Substitutions in a minibinder against a HAD family hydrolase

The target is a HAD family hydrolase from the Bacteroidota/Chlorobiota group.

Target sequence: MIEFEVPGLRKFQLKNLVLDYNGTIAFDGELIPGVEKLLSELSKQLKIYIVTADTFNKVKDFQNLIEAEVHILPPEDQIKLKADFVEILGQDSTVVIGNGANDSKMLKVSALGIAVIGKEGASSKTLQNADIVCNSIEDALNLLLNPKLIIATLRQ

Starting binder sequence: SERERLARRYVRVARRFLQDMVKNHKYREKAQPIIAPILSMIRDNPGEFKSEEEVREFARGKMDKFLKRMAQ

Here is the predicted structure of the unmutated complex.
Amino acid sequence: MIEFEVPGLRKFQLKNLVLDYNGTIAFDGELIPGVEKLLSELSKQLKIYIVTADTFNKVKDFQNLIEAEVHILPPEDQIKLKADFVEILGQDSTVVIGNGANDSKMLKVSALGIAVIGKEGASSKTLQNADIVCNSIEDALNLLLNPKLIIATLRQ
Amino acid sequence: SERERLARRYVRVARRFLQDMVKNHKYREKAQPIIAPILSMIRDNPGEFKSEEEVREFARGKMDKFLKRMAQ
Repeated sequence: MIEFEVPGLRKFQLKNLVLDYNGTIAFDGELIPGVEKLLSELSKQLKIYIVTADTFNKVKDFQNLIEAEVHILPPEDQIKLKADFVEILGQDSTVVIGNGANDSKMLKVSALGIAVIGKEGASSKTLQNADIVCNSIEDALNLLLNPKLIIATLRQ
Repeated sequence: SERERLARRYVRVARRFLQDMVKNHKYREKAQPIIAPILSMIRDNPGEFKSEEEVREFARGKMDKFLKRMAQ
């Protein structure tokens, strides 16, 4: 669990990390360099879930490298299904990182929504629903490893 | 270990229960992906349940919440 308090906002007790794959932690089917190490460190404190419509073999290999659960969602209603997934886990204890339009509601319903622009860009709807916007997945994951940065950014 | 054996038993009970619960449901295809996170919550916290019946009640509660939202 990653626990911190943001003055003027709320106390956070994060137990789950939900990630989109393509456009967020991967580019062109390949894991972005440095992500494996950061996720391995985060897995000591958070349960990591990867939600994707994609069945690339690289996703399955990634699951073997770190303790993460891969959930392949049906192609219909991805925006709603991703949000429902977060709600089942517990919205108030779940941080979400994504970039695509089908991540927009998932970020909105989470306790902490982080949008990543990355090489594929990010949906404007997902940026609008984010609590924090990062230029890279490395920066987003480092925020979770260094919660004082989250506090400085979100304090009111 | 005893905790791991308990977790495997409770996950097995919950999986069968949830699959039976949704197999003939109007929203069965959308409910299938929701089974896995419910099972993960049980697997990670087996000591929070006193019996297989408490496991089924927890699983039912989570799936009912999802199915109710699908109907809205």

Every structure here, and every gain, loss or tie, is a computed estimate rather than a measurement.

What happens if the binder takes proline 37 to tyrosine in helix 2, with phenylalanine 66 to tyrosine and arginine 69 to asparagine in helix 3? The combination is strongly disfavored by the calculation, which finds no reliable binding arrangement. In the starting design, Pro37 rests on the target's Phe85, Ile88 and Leu89, Phe66 lies against its Asp84, and Arg69 forms salt bridges with its Asp84 and Glu87. Added bulk or the lost charge could be responsible, but the three substitutions cannot be separated.

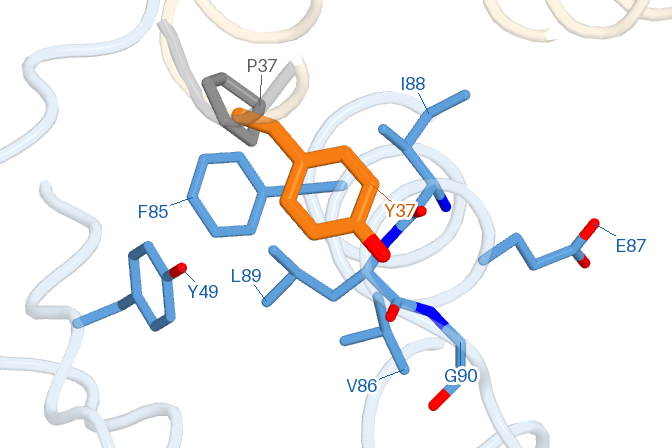
Proline 37 to tyrosine, laid onto the earlier pose near Phe85, Ile88 and Leu89, with the old side chain gray, the new one orange and target residues blue. Each close-up shows one of several predicted models, with close polar atoms joined by dashes; only those that persist from model to model count as bonds in the text.

How does helix 2 respond to isoleucine 38 to leucine, serine 40 to histidine and aspartate 44 to glutamate? The calculation strongly disfavors them, again without a trustworthy complex. Ile38 only grazes the target's Ile88, whereas Ser40 touches the target's Tyr49 and hydrogen bonds to its Glu69, and Asp44 pairs with its Lys47. Larger side chains may fit these polar contacts poorly.

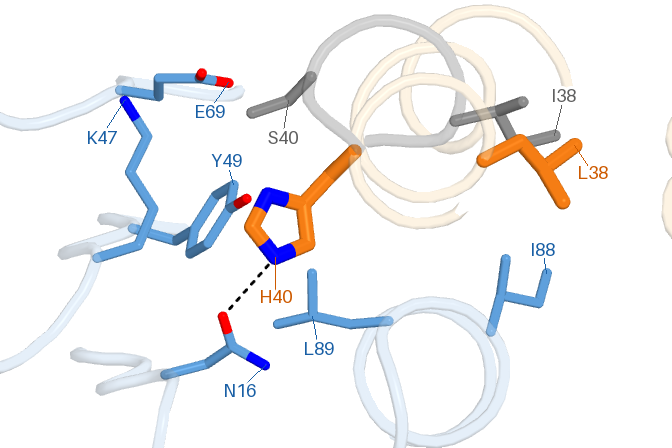
Serine 40 to histidine and isoleucine 38 to leucine, with target Tyr49, Glu69 and Ile88.

What about isoleucine 34 to methionine alone, also in helix 2? This is strongly favored by the calculation and becomes the parent sequence, the design on which further rounds build. Isoleucine touches the target's Asp84 and Ile88, while methionine reaches Leu81, Phe85 and Ile88. The binder's Pro37 also gains contact with the target's His71. A long, flexible, unbranched side chain seems well suited to this hydrophobic face of the target helix.

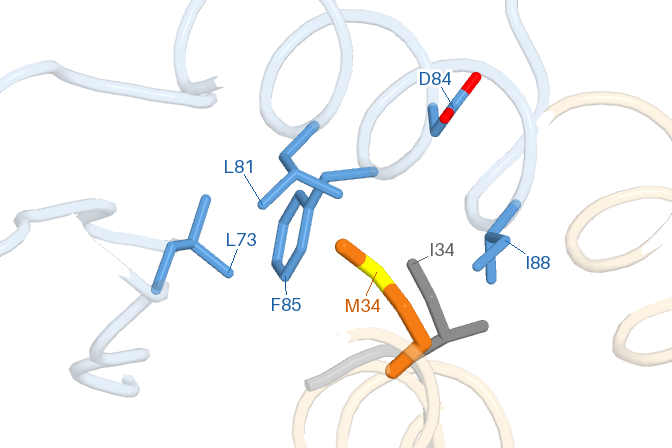
Isoleucine 34 to methionine, with target Leu81, Asp84, Phe85 and Ile88.

Suppose we take methionine 34 to glutamine, lysine 65 to valine and phenylalanine 66 to tyrosine? The set is heavily disfavored, and no dependable pose emerges. Glutamine would bring a polar amide to the hydrophobic patch under Met34, and tyrosine would add a hydroxyl where Phe66 meets the target's Leu81 and Asp84. Lys65 hardly reaches the target's Glu87, though valine could weaken the binder's own helix. Any of these might contribute.

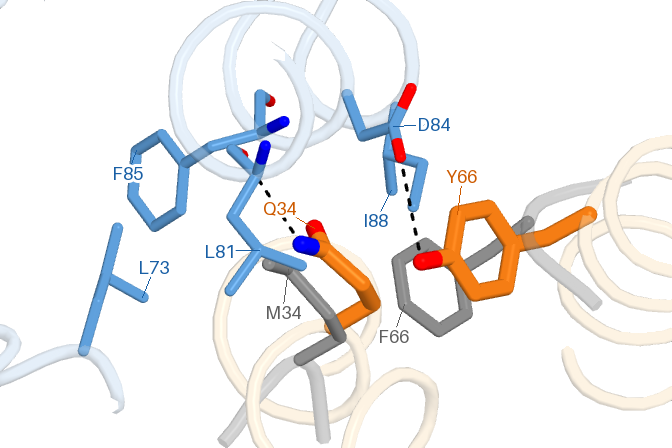
Methionine 34 to glutamine and phenylalanine 66 to tyrosine, with target Leu81, Phe85 and Ile88.

With acidic target residues nearby, how does phenylalanine 66 to lysine fare? It is disfavored by the calculation. Lysine forms salt bridges with the target's Asp84 and Glu87 and touches Ile88, but gives up the ring's contact with Leu81. Meanwhile the binder's Arg69 loses its own bridge to Asp84. The new charge apparently competes for an existing partner while sacrificing hydrophobic packing.

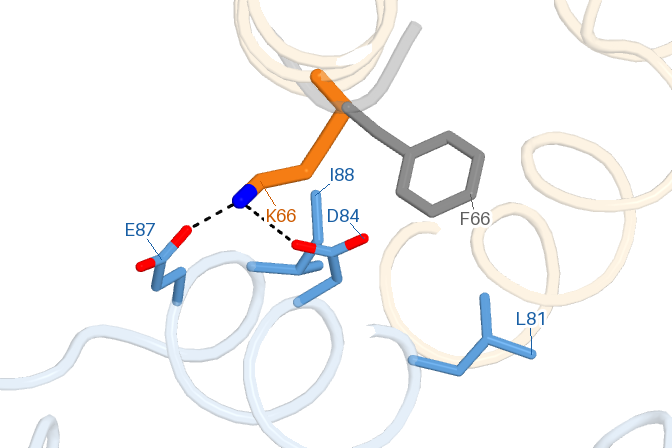
Phenylalanine 66 to lysine, with target Leu81, Asp84, Glu87 and Ile88.

What follows from proline 37 to serine, methionine 41 to valine and aspartate 44 to tryptophan, all along helix 2? The calculation disfavors this variant. Ser37 trades hydrophobic packing for a hydrogen bond to the target's His71, and Val41 adds Phe85 to its Ile88 and Leu89 contacts. Trp44 abandons the salt bridge with the target's Lys47 and lies across Tyr49 and residues 67 to 69. The binder shifts, and its Met34 loses the target's Leu81 and Phe85, which may outweigh the new contacts.

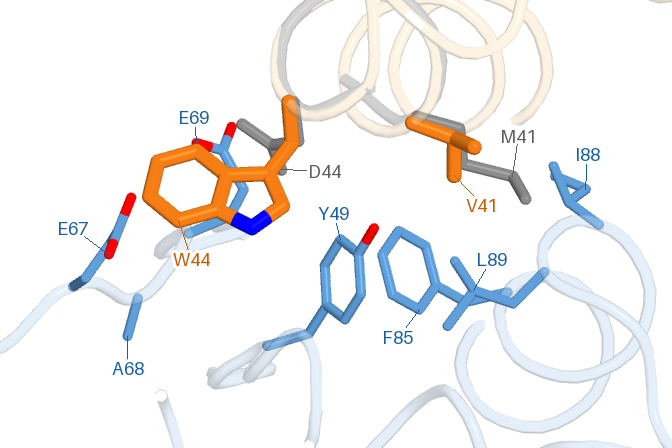
Aspartate 44 to tryptophan and methionine 41 to valine, with the old binder laid onto the new pose beside target Tyr49, Glu69, Phe85 and Ile88.

Where do glutamate 29 to arginine, methionine 34 to isoleucine and proline 37 to leucine lead? Together they are favored, and all three enter the parent sequence. Glu29 only brushes the target's Pro74, but Arg29 forms a salt bridge with Glu76 in the same loop. Ile34 keeps only the target's Ile88, while Leu37 exchanges His71 for Tyr49 and Leu89 and retains Phe85 and Ile88. Since methionine beat isoleucine when tested alone, the gain plausibly comes from the other two substitutions.

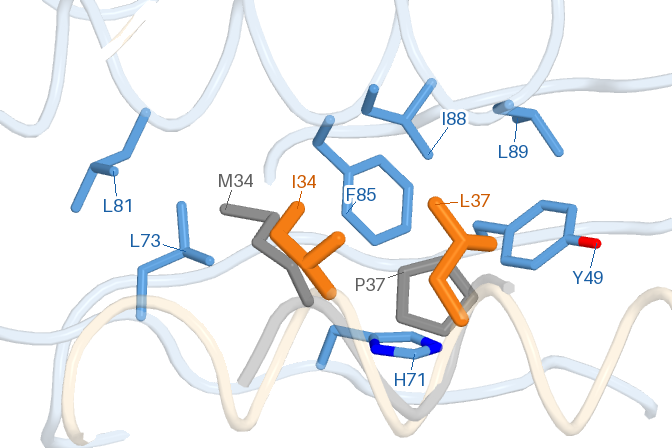
Proline 37 to leucine and methionine 34 to isoleucine, with target Tyr49, Phe85, Ile88 and Leu89.

What if serine 40 to arginine accompanies lysine 62 to isoleucine, lysine 65 to methionine and phenylalanine 66 to tyrosine? These four are strongly disfavored by the calculation, leaving no credible pose. Isoleucine cannot reproduce the hydrogen bond from Lys62 to the backbone of the target's Ile88, and methionine cannot keep the bridge Lys65 now makes with its Glu87. Arginine is also much bulkier than the serine facing the target's Glu69. Tyr66 has appeared in three variants without a reliable pose, though never alone.

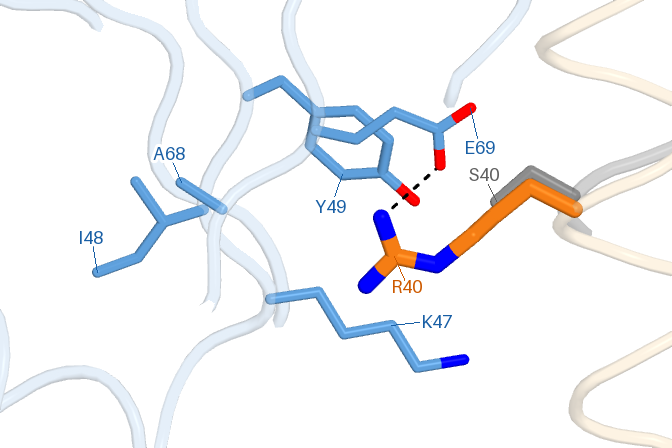
Serine 40 to arginine, with target Lys47, Tyr49 and Glu69.

How should we expect isoleucine 34 to methionine, leucine 37 to alanine, lysine 50 to alanine and lysine 65 to arginine to combine? The calculation favors the result, which becomes the parent sequence. Met34 spreads over the target's Leu81, Asp84, Phe85 and Ile88, while Ala37 retains only Phe85. The binder's Ile38 and Met41 both gain contact with the target's Ile88. Arg65 loses the lysine's contacts, and binder position 50, in a loop, has no stable contact before or after. A small residue at 37 may let its neighbors settle closer, but that effect is not isolated.

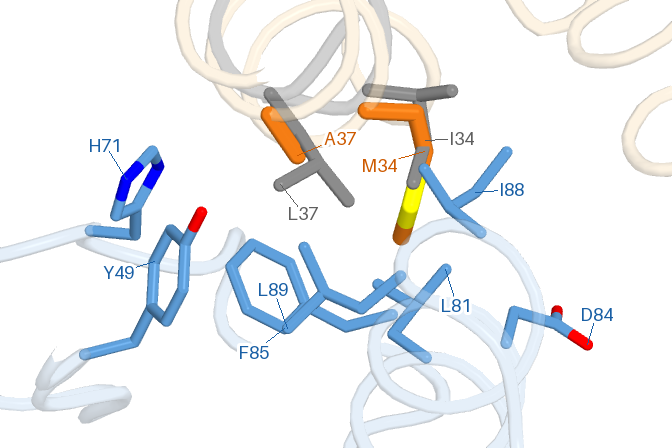
Leucine 37 to alanine and isoleucine 34 to methionine, with target Leu81, Phe85, Ile88 and Leu89.

What does methionine 70 to glutamine do near the end of helix 3? The calculation is essentially indifferent, so the parent sequence stays. Methionine lies against the target's Lys80 and Leu81, whereas glutamine hydrogen bonds to Asp84. The two kinds of contact appear to be worth about the same here.

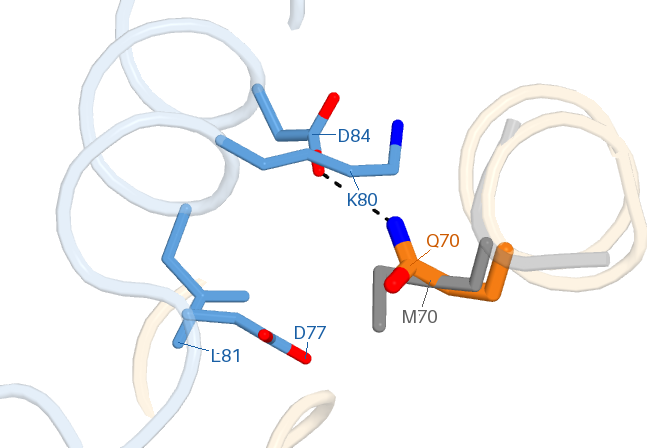
Methionine 70 to glutamine, with target Lys80, Leu81 and Asp84.

And proline 33 to leucine, within helix 2? It is strongly disfavored by the calculation. Proline sits against the target's Leu73 and Pro74, but leucine meets His71, Leu81 and Phe85 instead, and the binder's Met70 loses Leu81. The compact ring may fit the target's strand and loop particularly well, or shape the binder's helix in a way leucine cannot.

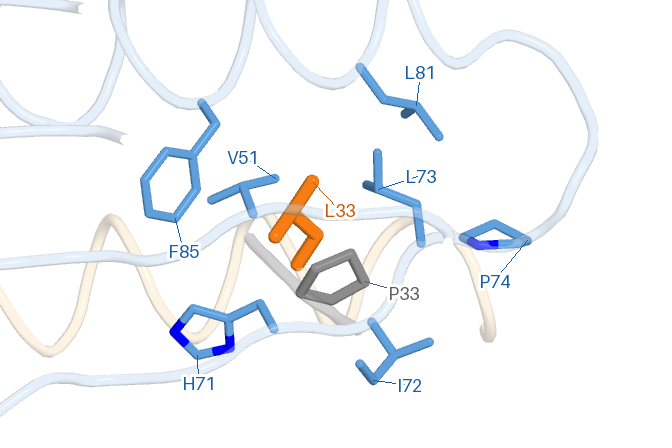
Proline 33 to leucine, with target His71, Leu73, Pro74, Leu81 and Phe85.

How does arginine 29 to methionine compare? It is neither favored nor disfavored to any clear degree, and arginine stays. Methionine loses the salt bridge with the target's Glu76 and scarcely touches Pro74. That bridge therefore seems dispensable, perhaps because water competes well for charges at the edge of an interface.

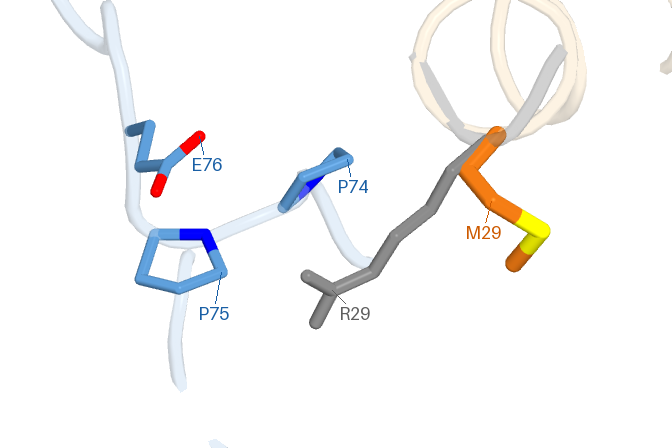
Arginine 29 to methionine, with target Pro74 and Glu76.

What comes of methionine 41 to glutamate, aspartate 44 to methionine and arginine 69 to lysine? The calculation strongly disfavors the trio. Glu41 largely withdraws from the target's Ile88 and Leu89, and Met44 loses the Lys47 salt bridge. Lys69 preserves the bridges to the target's Asp84 and Glu87 but lacks arginine's backbone hydrogen bond with Lys80, whose positive charge lies close by. Placing a carboxylate beside hydrophobic residues is a plausible cost, among several.

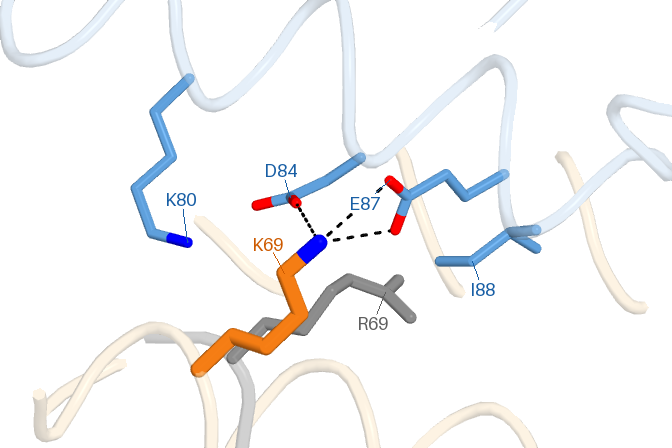
Arginine 69 to lysine, with target Lys80, Asp84 and Glu87.

What would alanine 36 to serine change in helix 2? The calculation rates it about level with the parent sequence, which is kept. Both side chains only skim the target's His71, so the hydroxyl seems to have little to gain or disturb.

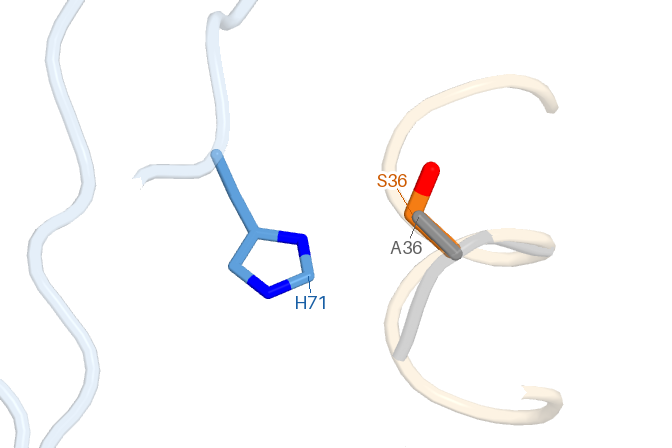
Alanine 36 to serine, with target His71.

Now, what of lysine 30 to arginine, proline 33 to asparagine, alanine 36 to isoleucine and aspartate 44 to serine? This set is heavily disfavored, with no convincing complex. In the parent sequence, Lys30 bridges to the target's Asp77 and touches Leu81, and Asp44 pairs with its Lys47. Losing Pro33 is a reasonable suspect given the leucine result, but three other substitutions cloud the answer.

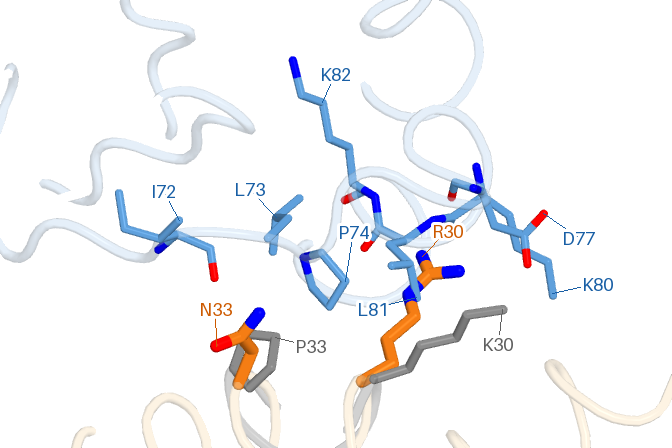
Proline 33 to asparagine and lysine 30 to arginine, laid onto the earlier pose near target Leu73, Pro74, Asp77 and Leu81.

How does helix 3 take lysine 62 to arginine, arginine 69 to glutamine and methionine 70 to leucine? They are disfavored by the calculation. Arg62 keeps the hydrogen bond to the target's Ile88 backbone but loses the packing there. Gln69 replaces two salt bridges with a hydrogen bond to the target's Glu87, and Leu70 keeps the target's Lys80 but not Leu81. These losses probably add up.

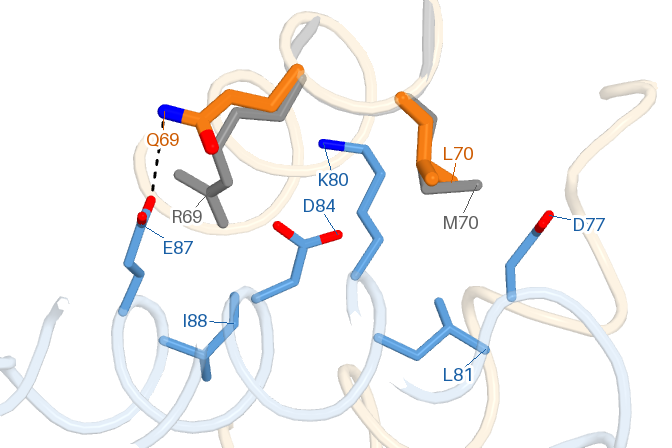
Arginine 69 to glutamine and methionine 70 to leucine, with target Lys80, Leu81, Asp84 and Glu87.

What results from proline 33 to isoleucine, alanine 37 to valine, serine 40 to aspartate and arginine 43 to alanine? The calculation strongly disfavors them. Ile33 keeps the target's Leu73 and Pro74, Val37 adds Ile88 and Leu89, and position 43 has little contact to lose. Asp40 gains bonds to the target's Lys47 and Tyr49 but puts a negative charge against Glu69. The binder's Arg29 and Met34 also lose contacts. Charge repulsion may matter, as may a role for proline that contacts alone do not reveal.

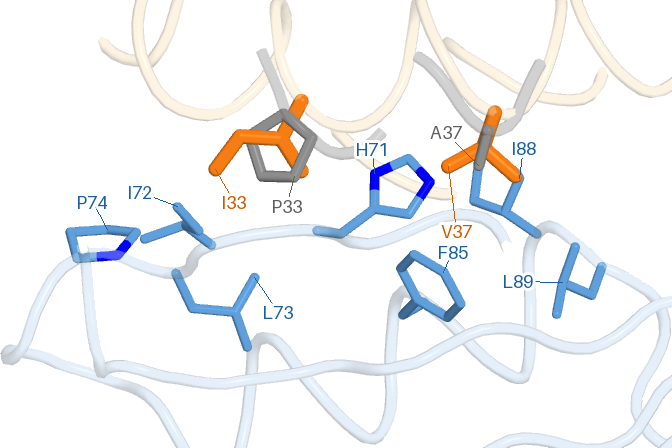
Proline 33 to isoleucine and alanine 37 to valine, with target Leu73, Pro74, Phe85 and Ile88.

The best design comes from round nine and is strongly favored over the start, with a confidently predicted interface. It carries glutamate 29 to arginine, isoleucine 34 to methionine, proline 37 to alanine, lysine 50 to alanine and lysine 65 to arginine.

Final binder sequence: SERERLARRYVRVARRFLQDMVKNHKYRRKAQPMIAAILSMIRDNPGEFASEEEVREFARGKMDRFLKRMAQ

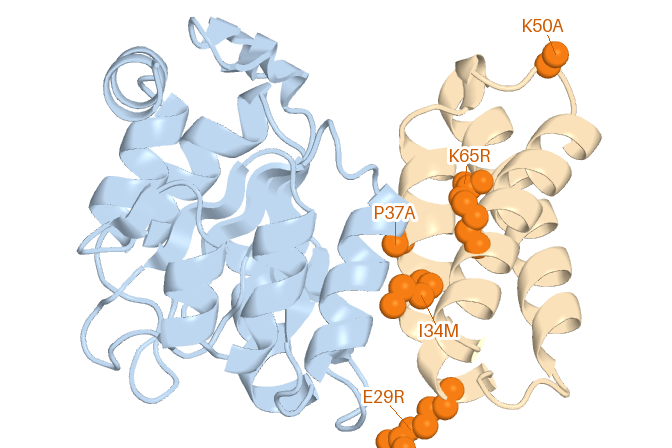
The final complex, with the target pale blue, the binder pale orange and side chains that differ from the start as orange spheres.

So what does this target want? The predictions favor hydrophobic cover for its Leu81, Phe85, Ile88 and Leu89, led by binder Met34 and supported by Ile38, Met41 and Phe66, with alanine sufficient at 37. They also favor keeping binder Pro33 against the target's Leu73 and Pro74.

Around that core, the favored design pairs binder Lys30 with target Asp77, Ser40 with Glu69, Asp44 with Lys47, Lys62 with the Ile88 backbone, and Arg69 with Asp84 and Glu87, although none of these binder residues is tested alone. Binder positions 29, 36 and 70 each tolerate the single alternative tried in isolation.

The clearest predicted changes to avoid are leucine at binder position 33 and lysine at 66. Combined substitutions also caution against polar residues at 34 or 41, bulk or negative charge at 40, and tyrosine at 66. An extra salt bridge is not favored when it costs the existing hydrophobic fit.